# Shaping a nanobody against an acyl-CoA thioesterase

The surface covered on this Rhodospirillales acyl-CoA thioesterase ran from an extended N-terminal segment, over a short helix and across neighbouring β-strands, to a helix near the C-terminus. It offered the nanobody hydrophobic patches and exposed backbone, interspersed with charged side chains. All structures and binding effects described here came from computation rather than measurement.

Target sequence: MTDPRISEIDPLDAFRTPNAARFATATNIRYEDLDINGHVNHARYLAYIEECRLALRRHLNTSLKLSEDIGWVIGAITIRYHRSVLYPATVRVETRPIHIGRTSFTLGYGLYDGAHCAVTALSRSICLDRAQGNQPVPLPDALAQELRARMNADQYWVA

Starting nanobody: QVKLQQSGGGLVQPGGSLRLSCAASESVSNILAVGWYRQAPGNQRELVATIFGEGGKFYADSVKGRFTISRDNAKNTVYLQMNNLEPGDTAVYYCNLWLIDDDFILTNYWGQGTQVTVSS

Structure prediction before any mutation:
């Protein structure tokens, strides 16, 4: 029996399974997204993840009426590829906050082709005040409160 | 260096209960996730449950409604309460801790493993 601690582990193994409670977007892949081998190019998955993140940002900005001076920037992203995606396909990207810091938060992502998880990812977003030279600032209380509420797996989102 | 000490396993009859513990040797900040994994002989590793740093939880379908993951921050300990145990739950259970620091560097640590055996 192989020791399970030897094999590689993903902090987002929980995201390998779709969950309807997560915030989600769908994107039709385009023929131009393919690489020479006929599979979605590795870099294109970042664009699908970005669309999901931006949709979440728009949803939160609208629902929480956040100041226009409060911005979000990506500080880092980690991505792991599990399966190729072929054309034609519609990919579903799901996201949920998984860690909340003082000026930042971390989103986890799963990207699916049907029932199959093609990609898992983490992104760190940093809250900035554009009126103060893009300085990192504490998350507005309303944003922090909403992100904490959404970290529970069983709350449904409306995209 | 963080070390994870597991306890709470053993032999139980079907329908019984056990609580597994995974205690960190020191207080840790910036917890991204704590997961419980299990592996039976001849099988691949299975994720059983996850608790994320701010409280979000995940359970595998095979254990939903029977297992509960929880965390006691004062004791630096994560628990897996296992109720209504079945012979299919027999496995070595491992906890895994992921940390994420301010520089977005991820590190993980494993517990030593705890045997759970469900048989009449």
């Amino acid at each position: 029996m192989t020791d399970p601690r030897i094999s590689e582990i993903d902090p987002l193994d929980a995201f390998r399974t779709p969950n309807a409670a997560r915030f989600a977007t769908a994107t039709n892949i385009r023929y131009e997204d393919l690489d020479i081998n006929g599979h979605v190019n590795h870099a294109r998955y970042l664009a699908y993840i970005e669309e999901c993140r931006l949709a979440l940002r728009r949803h939160l900005n609208t629902s929480l009426k956040l100041s226009e001076d409060i911005g979000w920037v990506i500080g880092a992203i980690t991505i792991r590829y599990h399966r190729s995606v072929l054309y034609p396909a519609t990919v579903r990207v799901e996201t949920r906050p998984i860690h909340i810091g003082r000026t930042s938060f971390t989103l986890g992502y799963g990207l699916y082709d049907g029932a199959h998880c093609a990609v898992t990812a983490l992104s760190r977003s940093i809250c900035l005040d554009r009126a103060q030279g893009n300085q990192p600032v504490p998350l507005p209380d309303a944003l922090a409160q909403e992100l904490r509420a959404r970290m529970n797996a069983d709350q449904y989102w409306v995209a | 260096q963080v070390k994870l000490q597991q306890s709470g396993g053993g032999l139980v009859q079907p329908g019984g209960s056990l609580r597994l513990s995974c205690a960190a040797s020191e207080s840790v900040s910036n917890i991204l996730a704590v997961g419980w994994y299990r592996q039976a002989p001849g099988n691949q590793r299975e994720l059983v449950a996850t608790i994320f740093g701010e409280g979000g939880k995940f359970y595998a379908d095979s254990v939903k409604g029977r297992f509960t993951i929880s965390r006691d921050n004062a004791k630096n300990t994560v628990y897996l309460q296992m109720n209504n145990l079945e012979p299919g739950d027999t496995a070595v259970y491992y906890c895994n801790l992921w940390l994420i620091d301010d520089d977005f560097i991820l590190t993980n640590y494993w517990g030593q493993g705890t045997q759970v055996t469900v048989s009449s």

Residues are numbered sequentially along each chain, not by an antibody convention. In the starting model, the binder's framework residues Tyr37, Arg45 and Trp110 lay along the target's N-terminal segment. CDR1 and CDR2 met at target Ile98, while CDR3 stretched from target Ile9 to the strand carrying Arg124. This design was the first lead.

## 1. Glu54Ser

Glu54Ser was introduced into CDR2, and predicted binding declined. The glutamate had formed a salt bridge with target Arg148 and rested against Met151. Serine instead hydrogen-bonded to the backbone of target Pro97 and met Ile98 through packing and a main-chain hydrogen bond. In the starting background, these contacts apparently did not repay the loss, and the swap was set aside.

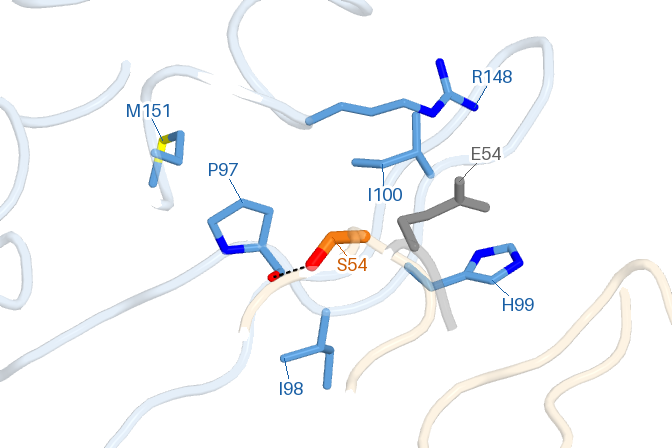
Glu54Ser, with the old side chain in gray, the new one in orange and target residues including Pro97, Ile98 and Arg148 in blue. Dashes in these pictures mark polar contacts in a single prediction; only those that persist from model to model count as bonds in the text.

## 2. Ile100Tyr

Against the current lead, Ile100Tyr was predicted to be far weaker. This CDR3 isoleucine had leaned on target His99, and with tyrosine the binder could not be placed reliably. The ring may have been too large for the space beside the strand.

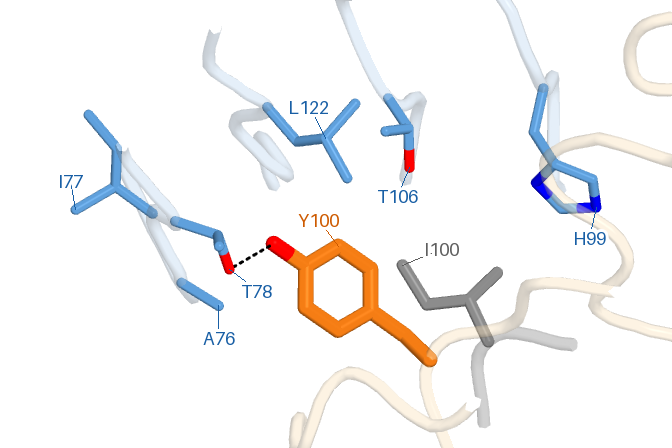
Ile100Tyr beside target His99, Thr106 and Leu122.

## 3. Phe104Asp

The Phe104Asp variant was modelled to engage the target far less strongly than the current lead. The CDR3 phenylalanine had lain across target Ala76, Ile77 and Leu122 through Arg124. No dependable pose emerged with aspartate, probably because a short, charged group that is costly to desolvate cannot cover a strand surface as a nonpolar ring does.

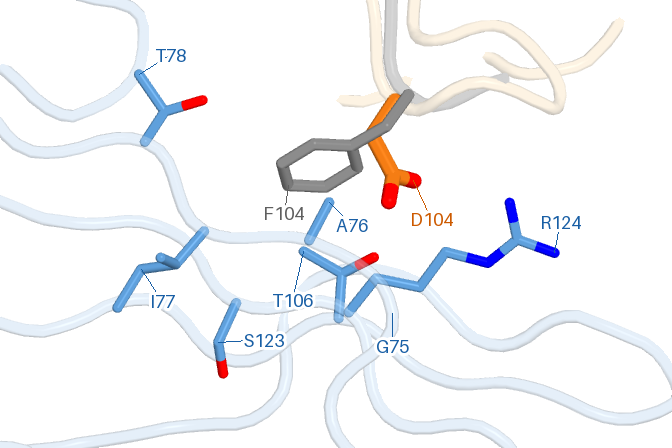
Phe104Asp laid onto the earlier design's pose, near target Ala76, Ile77 and Arg124.

## 4. Thr50Trp

Swapping in Thr50Trp lowered predicted binding. The CDR2 threonine had only grazed target Ala14, and the tryptophan variant had no well-defined placement. With so little contact to lose, added bulk was the likelier problem. The starting design remained the lead.

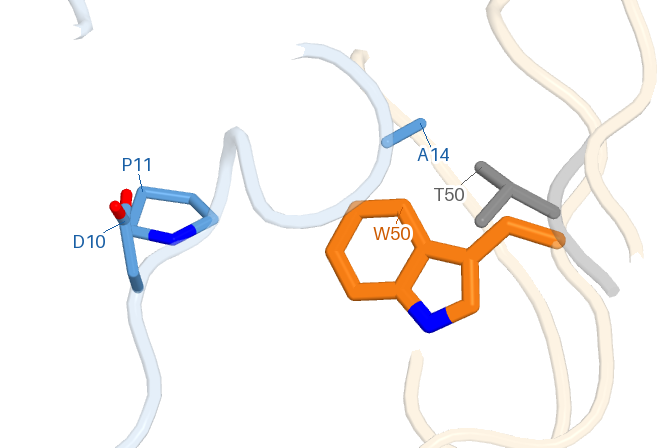
Thr50Trp beside target Asp10, Pro11 and Ala14.

## 5. Ile31Pro and Glu54Ser

Compared with the current lead, Ile31Pro plus Glu54Ser was predicted to be stronger, and both swaps were carried forward. Binder Ser54 again gave up the salt bridge for hydrogen bonds to the target backbone at Pro97 and Ile98, now also nestling against Pro97, Ile100 and Met151. In CDR1, Pro31 hardly reached target His99, like the isoleucine before it, but neighbouring Asn30 gained packing and hydrogen bonds with that histidine. Binder Phe104 lost touch with target Ser123.

Since serine alone had fared worse, its value seemed to depend on context. Proline restricts the backbone and may have positioned Asn30, although it was never tried alone in the starting design.

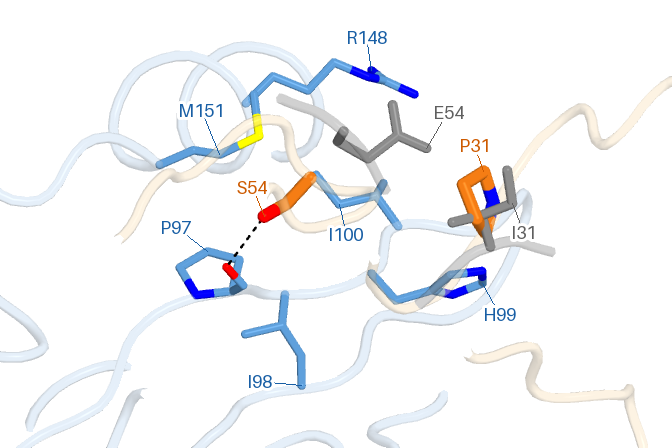
Glu54Ser and Ile31Pro with target Pro97, Ile98, His99 and Arg148.

## 6. Phe52Met

The Phe52Met variant was computed to bind far less strongly than the current lead. The CDR2 ring had bridged target Ala14 and Phe15 on the short helix and Arg96 and Ile98 on the strand. Methionine left the pose uncertain, suggesting that hydrophobicity without the flat, rigid shape was insufficient.

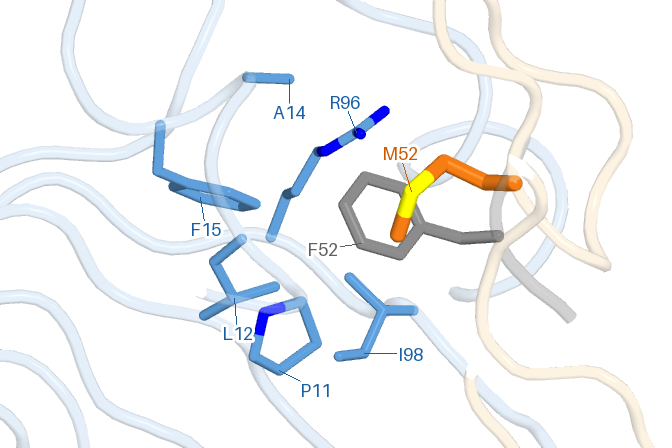
Phe52Met among target Ala14, Phe15, Arg96 and Ile98.

## 7. Phe52Tyr

With Phe52Tyr, predicted binding fell sharply. Tyrosine preserved the ring that had sat against target Phe15 and Ile98, yet gave no trustworthy complex. Its hydroxyl may have lacked room or a polar partner in this largely hydrophobic niche, and phenylalanine stayed.

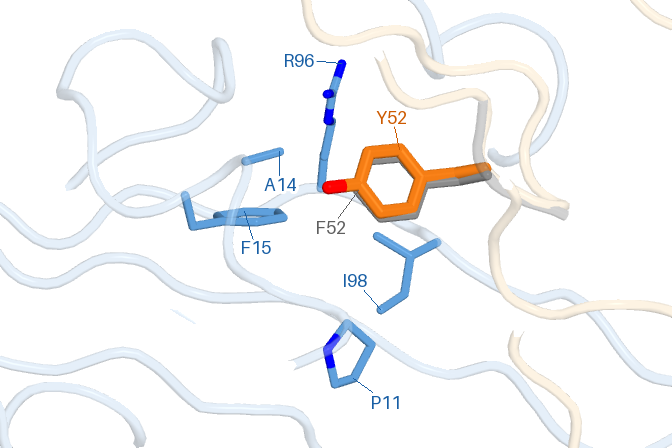
Phe52Tyr laid onto the earlier design's pose, near target Ala14, Phe15 and Ile98.

## 8. Gly56Tyr

Relative to the current lead, Gly56Tyr was stronger in the predictions and was kept. The CDR2 glycine had only skimmed target Arg96, Met151 and Asn152. Tyrosine lay against target Arg96 and hydrogen-bonded to Arg22, while binder Phe104 regained target Ser123. A long aromatic side chain with a polar tip plausibly used surface that glycine could not reach.

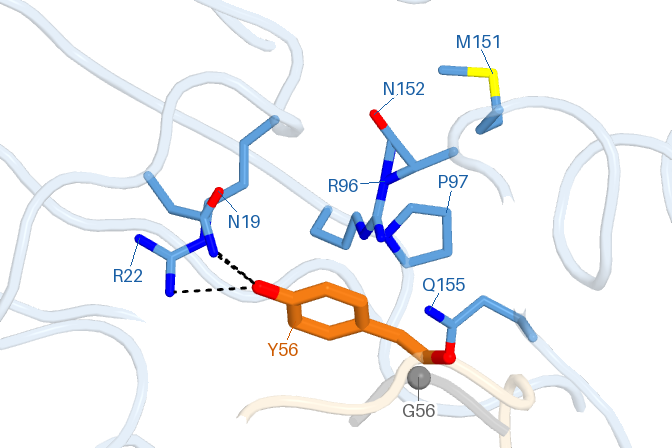
Gly56Tyr with target Asn19, Arg22 and Arg96.

## 9. Ser54Glu and Gly55Thr

The variant carrying Ser54Glu and Gly55Thr was predicted to engage far less strongly than the current lead. Glu54 recovered the salt bridge to target Arg148, and Thr55 hydrogen-bonded to target Asn152 where glycine had made no lasting contact. However, the pose shifted. Binder positions 53 and 54 lost their hydrogen bonds to the strand backbone, Leu32 left target His99, and Trp98 left target Asp10. The new polar contacts seemed a poor trade, though neither swap could be blamed alone.

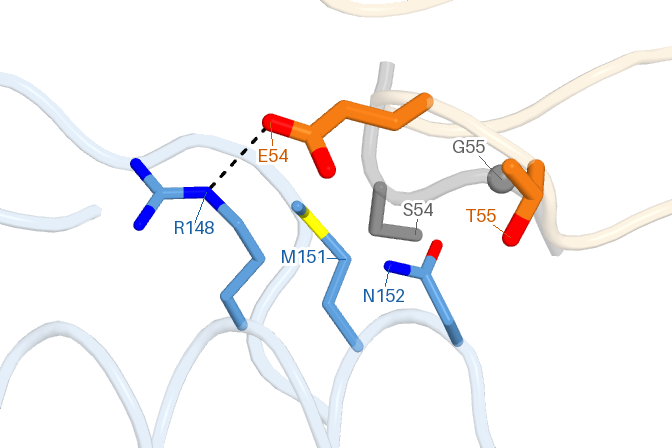
Ser54Glu and Gly55Thr near target Arg148, Met151 and Asn152, with the old binder laid onto the new pose.

## 10. Ile100Val

Ile100Val was made in CDR3, and predicted binding improved, so this variant became the current lead. Valine rested on target His99 just as isoleucine had, and the contacts did not explain the gain. Taken with the tyrosine result, it suggested a preference for a compact side chain.

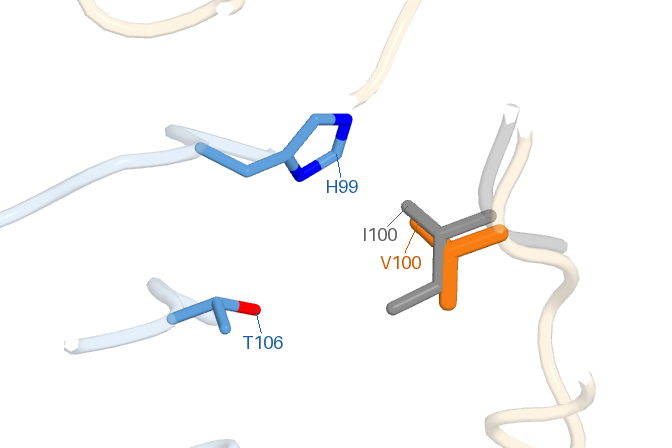
Ile100Val beside target His99 and Thr106.

## 11. Tyr56Gly

Set against the current lead, the reversion Tyr56Gly was computed to be far weaker. Tyrosine had by now been hydrogen-bonding to target Asn19 as well as Arg22 while covering Arg96, whereas glycine merely brushed Met151 and Asn152. Binder Ser54 picked up target Met151 but lost its hydrogen bonds to Pro97 and Ile98. The tyrosine therefore appeared also to help seat CDR2 against the strand.

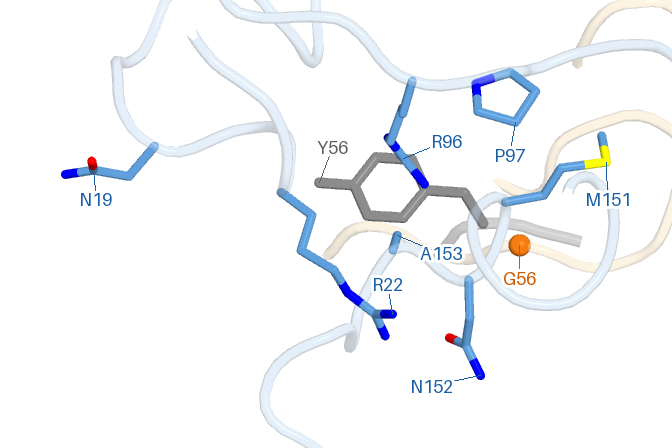
Tyr56Gly with target Asn19, Arg22, Arg96 and Asn152.

## 12. Ser54Glu

The Ser54Glu variant was modelled to hold the target far less strongly than the current lead. Glutamate restored the salt bridge to target Arg148 at the expense of serine's strand packing and its hydrogen bonds to Pro97, Ile98 and Asn152. Binder Gln39 and Arg45 also came away from target Pro4. Glutamate had been preferred at the start, so the intervening swaps had apparently tipped the balance toward a small residue close to the strand.

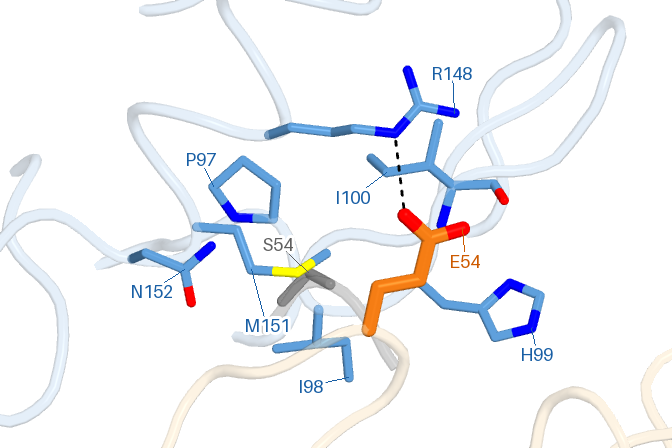
Ser54Glu with target Pro97, Ile98, Arg148 and Asn152.

## 13. Phe104Tyr and Leu106Tyr

Phe104Tyr and Leu106Tyr entered CDR3 together, and predicted binding dropped steeply. Tyr104 hydrogen-bonded to target Arg124 and touched Gly75 and Ala76, but surrendered Ile77, Thr106, Leu122 and Ser123. Tyr106 kept leucine's contact with target Leu122 but not Pro11, and binder Gln39 and Arg45 again released target Pro4. The larger, more polar pair probably fitted this patch poorly, with each swap's share unresolved.

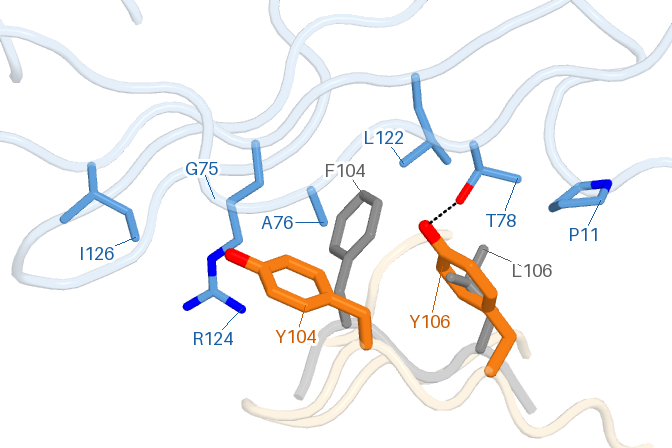
Phe104Tyr and Leu106Tyr with target Pro11, Ala76, Leu122 and Arg124.

## 14. Tyr56Phe and Trp98Met

Next to the current lead, Tyr56Phe with Trp98Met was predicted to be far weaker. Phe56 still covered target Arg96 but, lacking the hydroxyl, made no hydrogen bonds to Asn19 or Arg22. In CDR3, tryptophan had spanned target Ile9, Asp10 and Pro11, whereas methionine reached only Pro11. Some framework contacts with target Pro4 and Ser7 also disappeared. Either swap, or both, could have caused the decline.

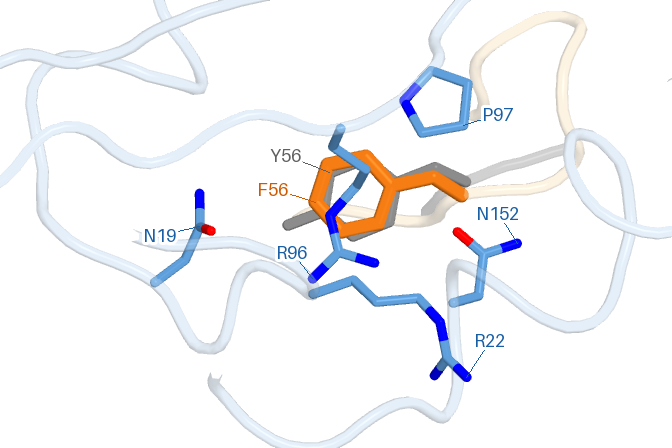
Tyr56Phe beside target Asn19, Arg22 and Arg96.

## 15. Trp98Glu

The Trp98Glu variant was expected to bind far less strongly than the current lead. The indole had covered target Ile9 through Pro11, and glutamate yielded no convincing pose. It presumably removed a broad packing surface while bringing negative charge to an already acidic stretch.

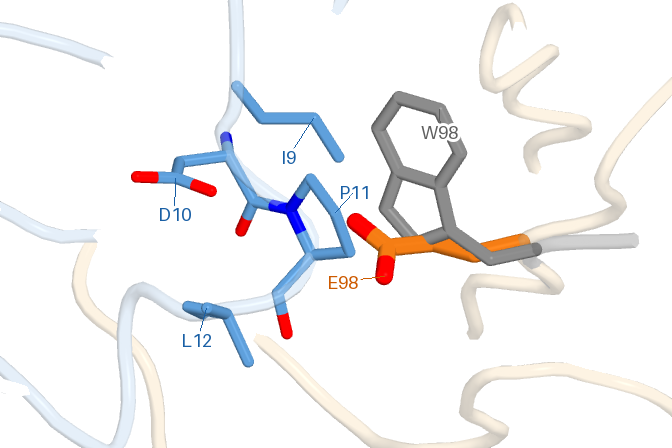
Trp98Glu laid onto the earlier design's pose, near target Ile9, Asp10 and Pro11.

## 16. Phe104Pro

The swap Phe104Pro brought a large decline in predicted binding. Phenylalanine had spread over target Ala76, Ile77, Thr106 and Leu122 through Arg124, and with proline the binder's placement was unresolved. Proline's small ring probably could not cover that area and may also have distorted CDR3.

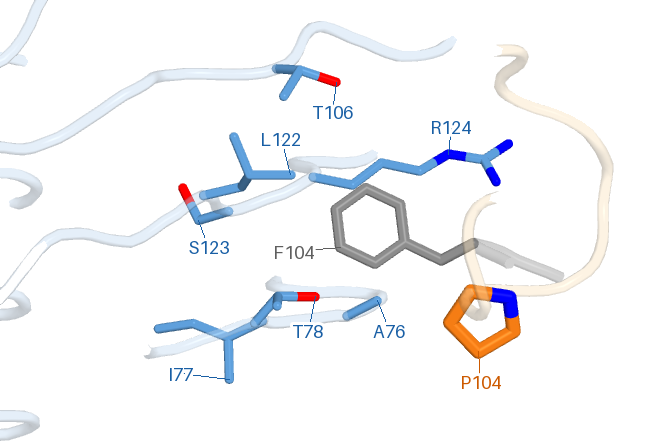
Phe104Pro with target Ala76, Thr106, Leu122 and Arg124.

## 17. Gly55Phe and Leu106Ser

Versus the current lead, Gly55Phe with Leu106Ser was computed to be far weaker. Binder Gly55 had scarcely met target Asn152, while Leu106 had linked target Pro11 and Leu122. The variant gave no reliable pose, so crowding in CDR2 and lost hydrophobic packing in CDR3 both remained possible explanations.

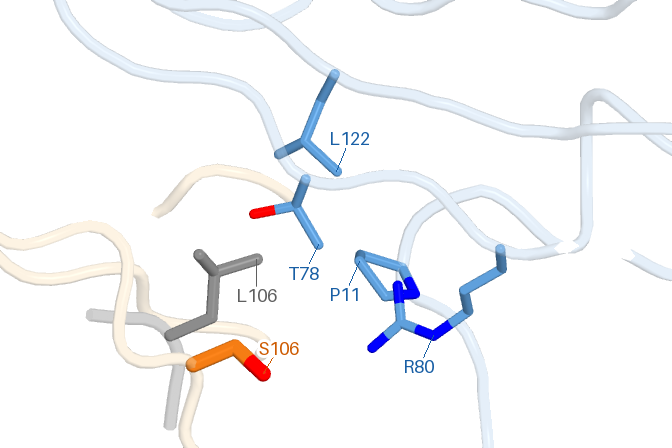
Leu106Ser laid onto the earlier design's pose, near target Pro11 and Leu122.

## The resulting design and the target's preferences

The best design was variant 10, carrying Ile31Pro, Glu54Ser, Gly56Tyr and Ile100Val. It was predicted to bind far better than the starting nanobody, and its interface was modelled with confidence.

Final nanobody: QVKLQQSGGGLVQPGGSLRLSCAASESVSNPLAVGWYRQAPGNQRELVATIFGSGYKFYADSVKGRFTISRDNAKNTVYLQMNNLEPGDTAVYYCNLWLVDDDFILTNYWGQGTQVTVSS

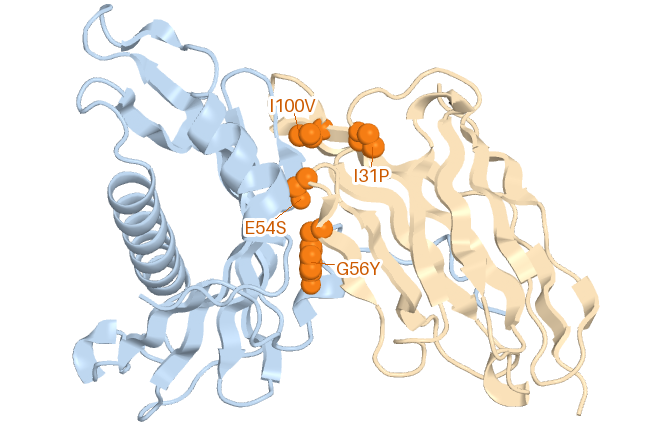
The whole final complex, with the target in pale blue, the binder in pale orange and side chains that differ from the start as orange spheres.

The predictions favored an interface built on the binder's aromatic residues: Phe52 between the short helix and the strand, Trp98 over the N-terminal segment, and Phe104 across the strands. Every replacement of these fared much worse, even tyrosine at 52. Binder Leu106 added hydrophobic packing, though it was only changed alongside other swaps. Framework Tyr37, Arg45 and Trp110 lined the target's N-terminal region but were never varied.

Around that core, the predictions favored a binder with tyrosine at 56, offering both a ring and a hydrogen-bonding tip, and a compact valine at 100. Serine at 54, bonded to the target's strand backbone, was preferred only in designs that also carried Pro31. The changes to avoid were charge at 98 or 104, proline at 104, large aromatics at 50 or 100 and, less certainly, replacement of Gly55. Once CDR2 lay snugly against the strand, the predictions favored preserving that fit over regaining the salt bridge to target Arg148.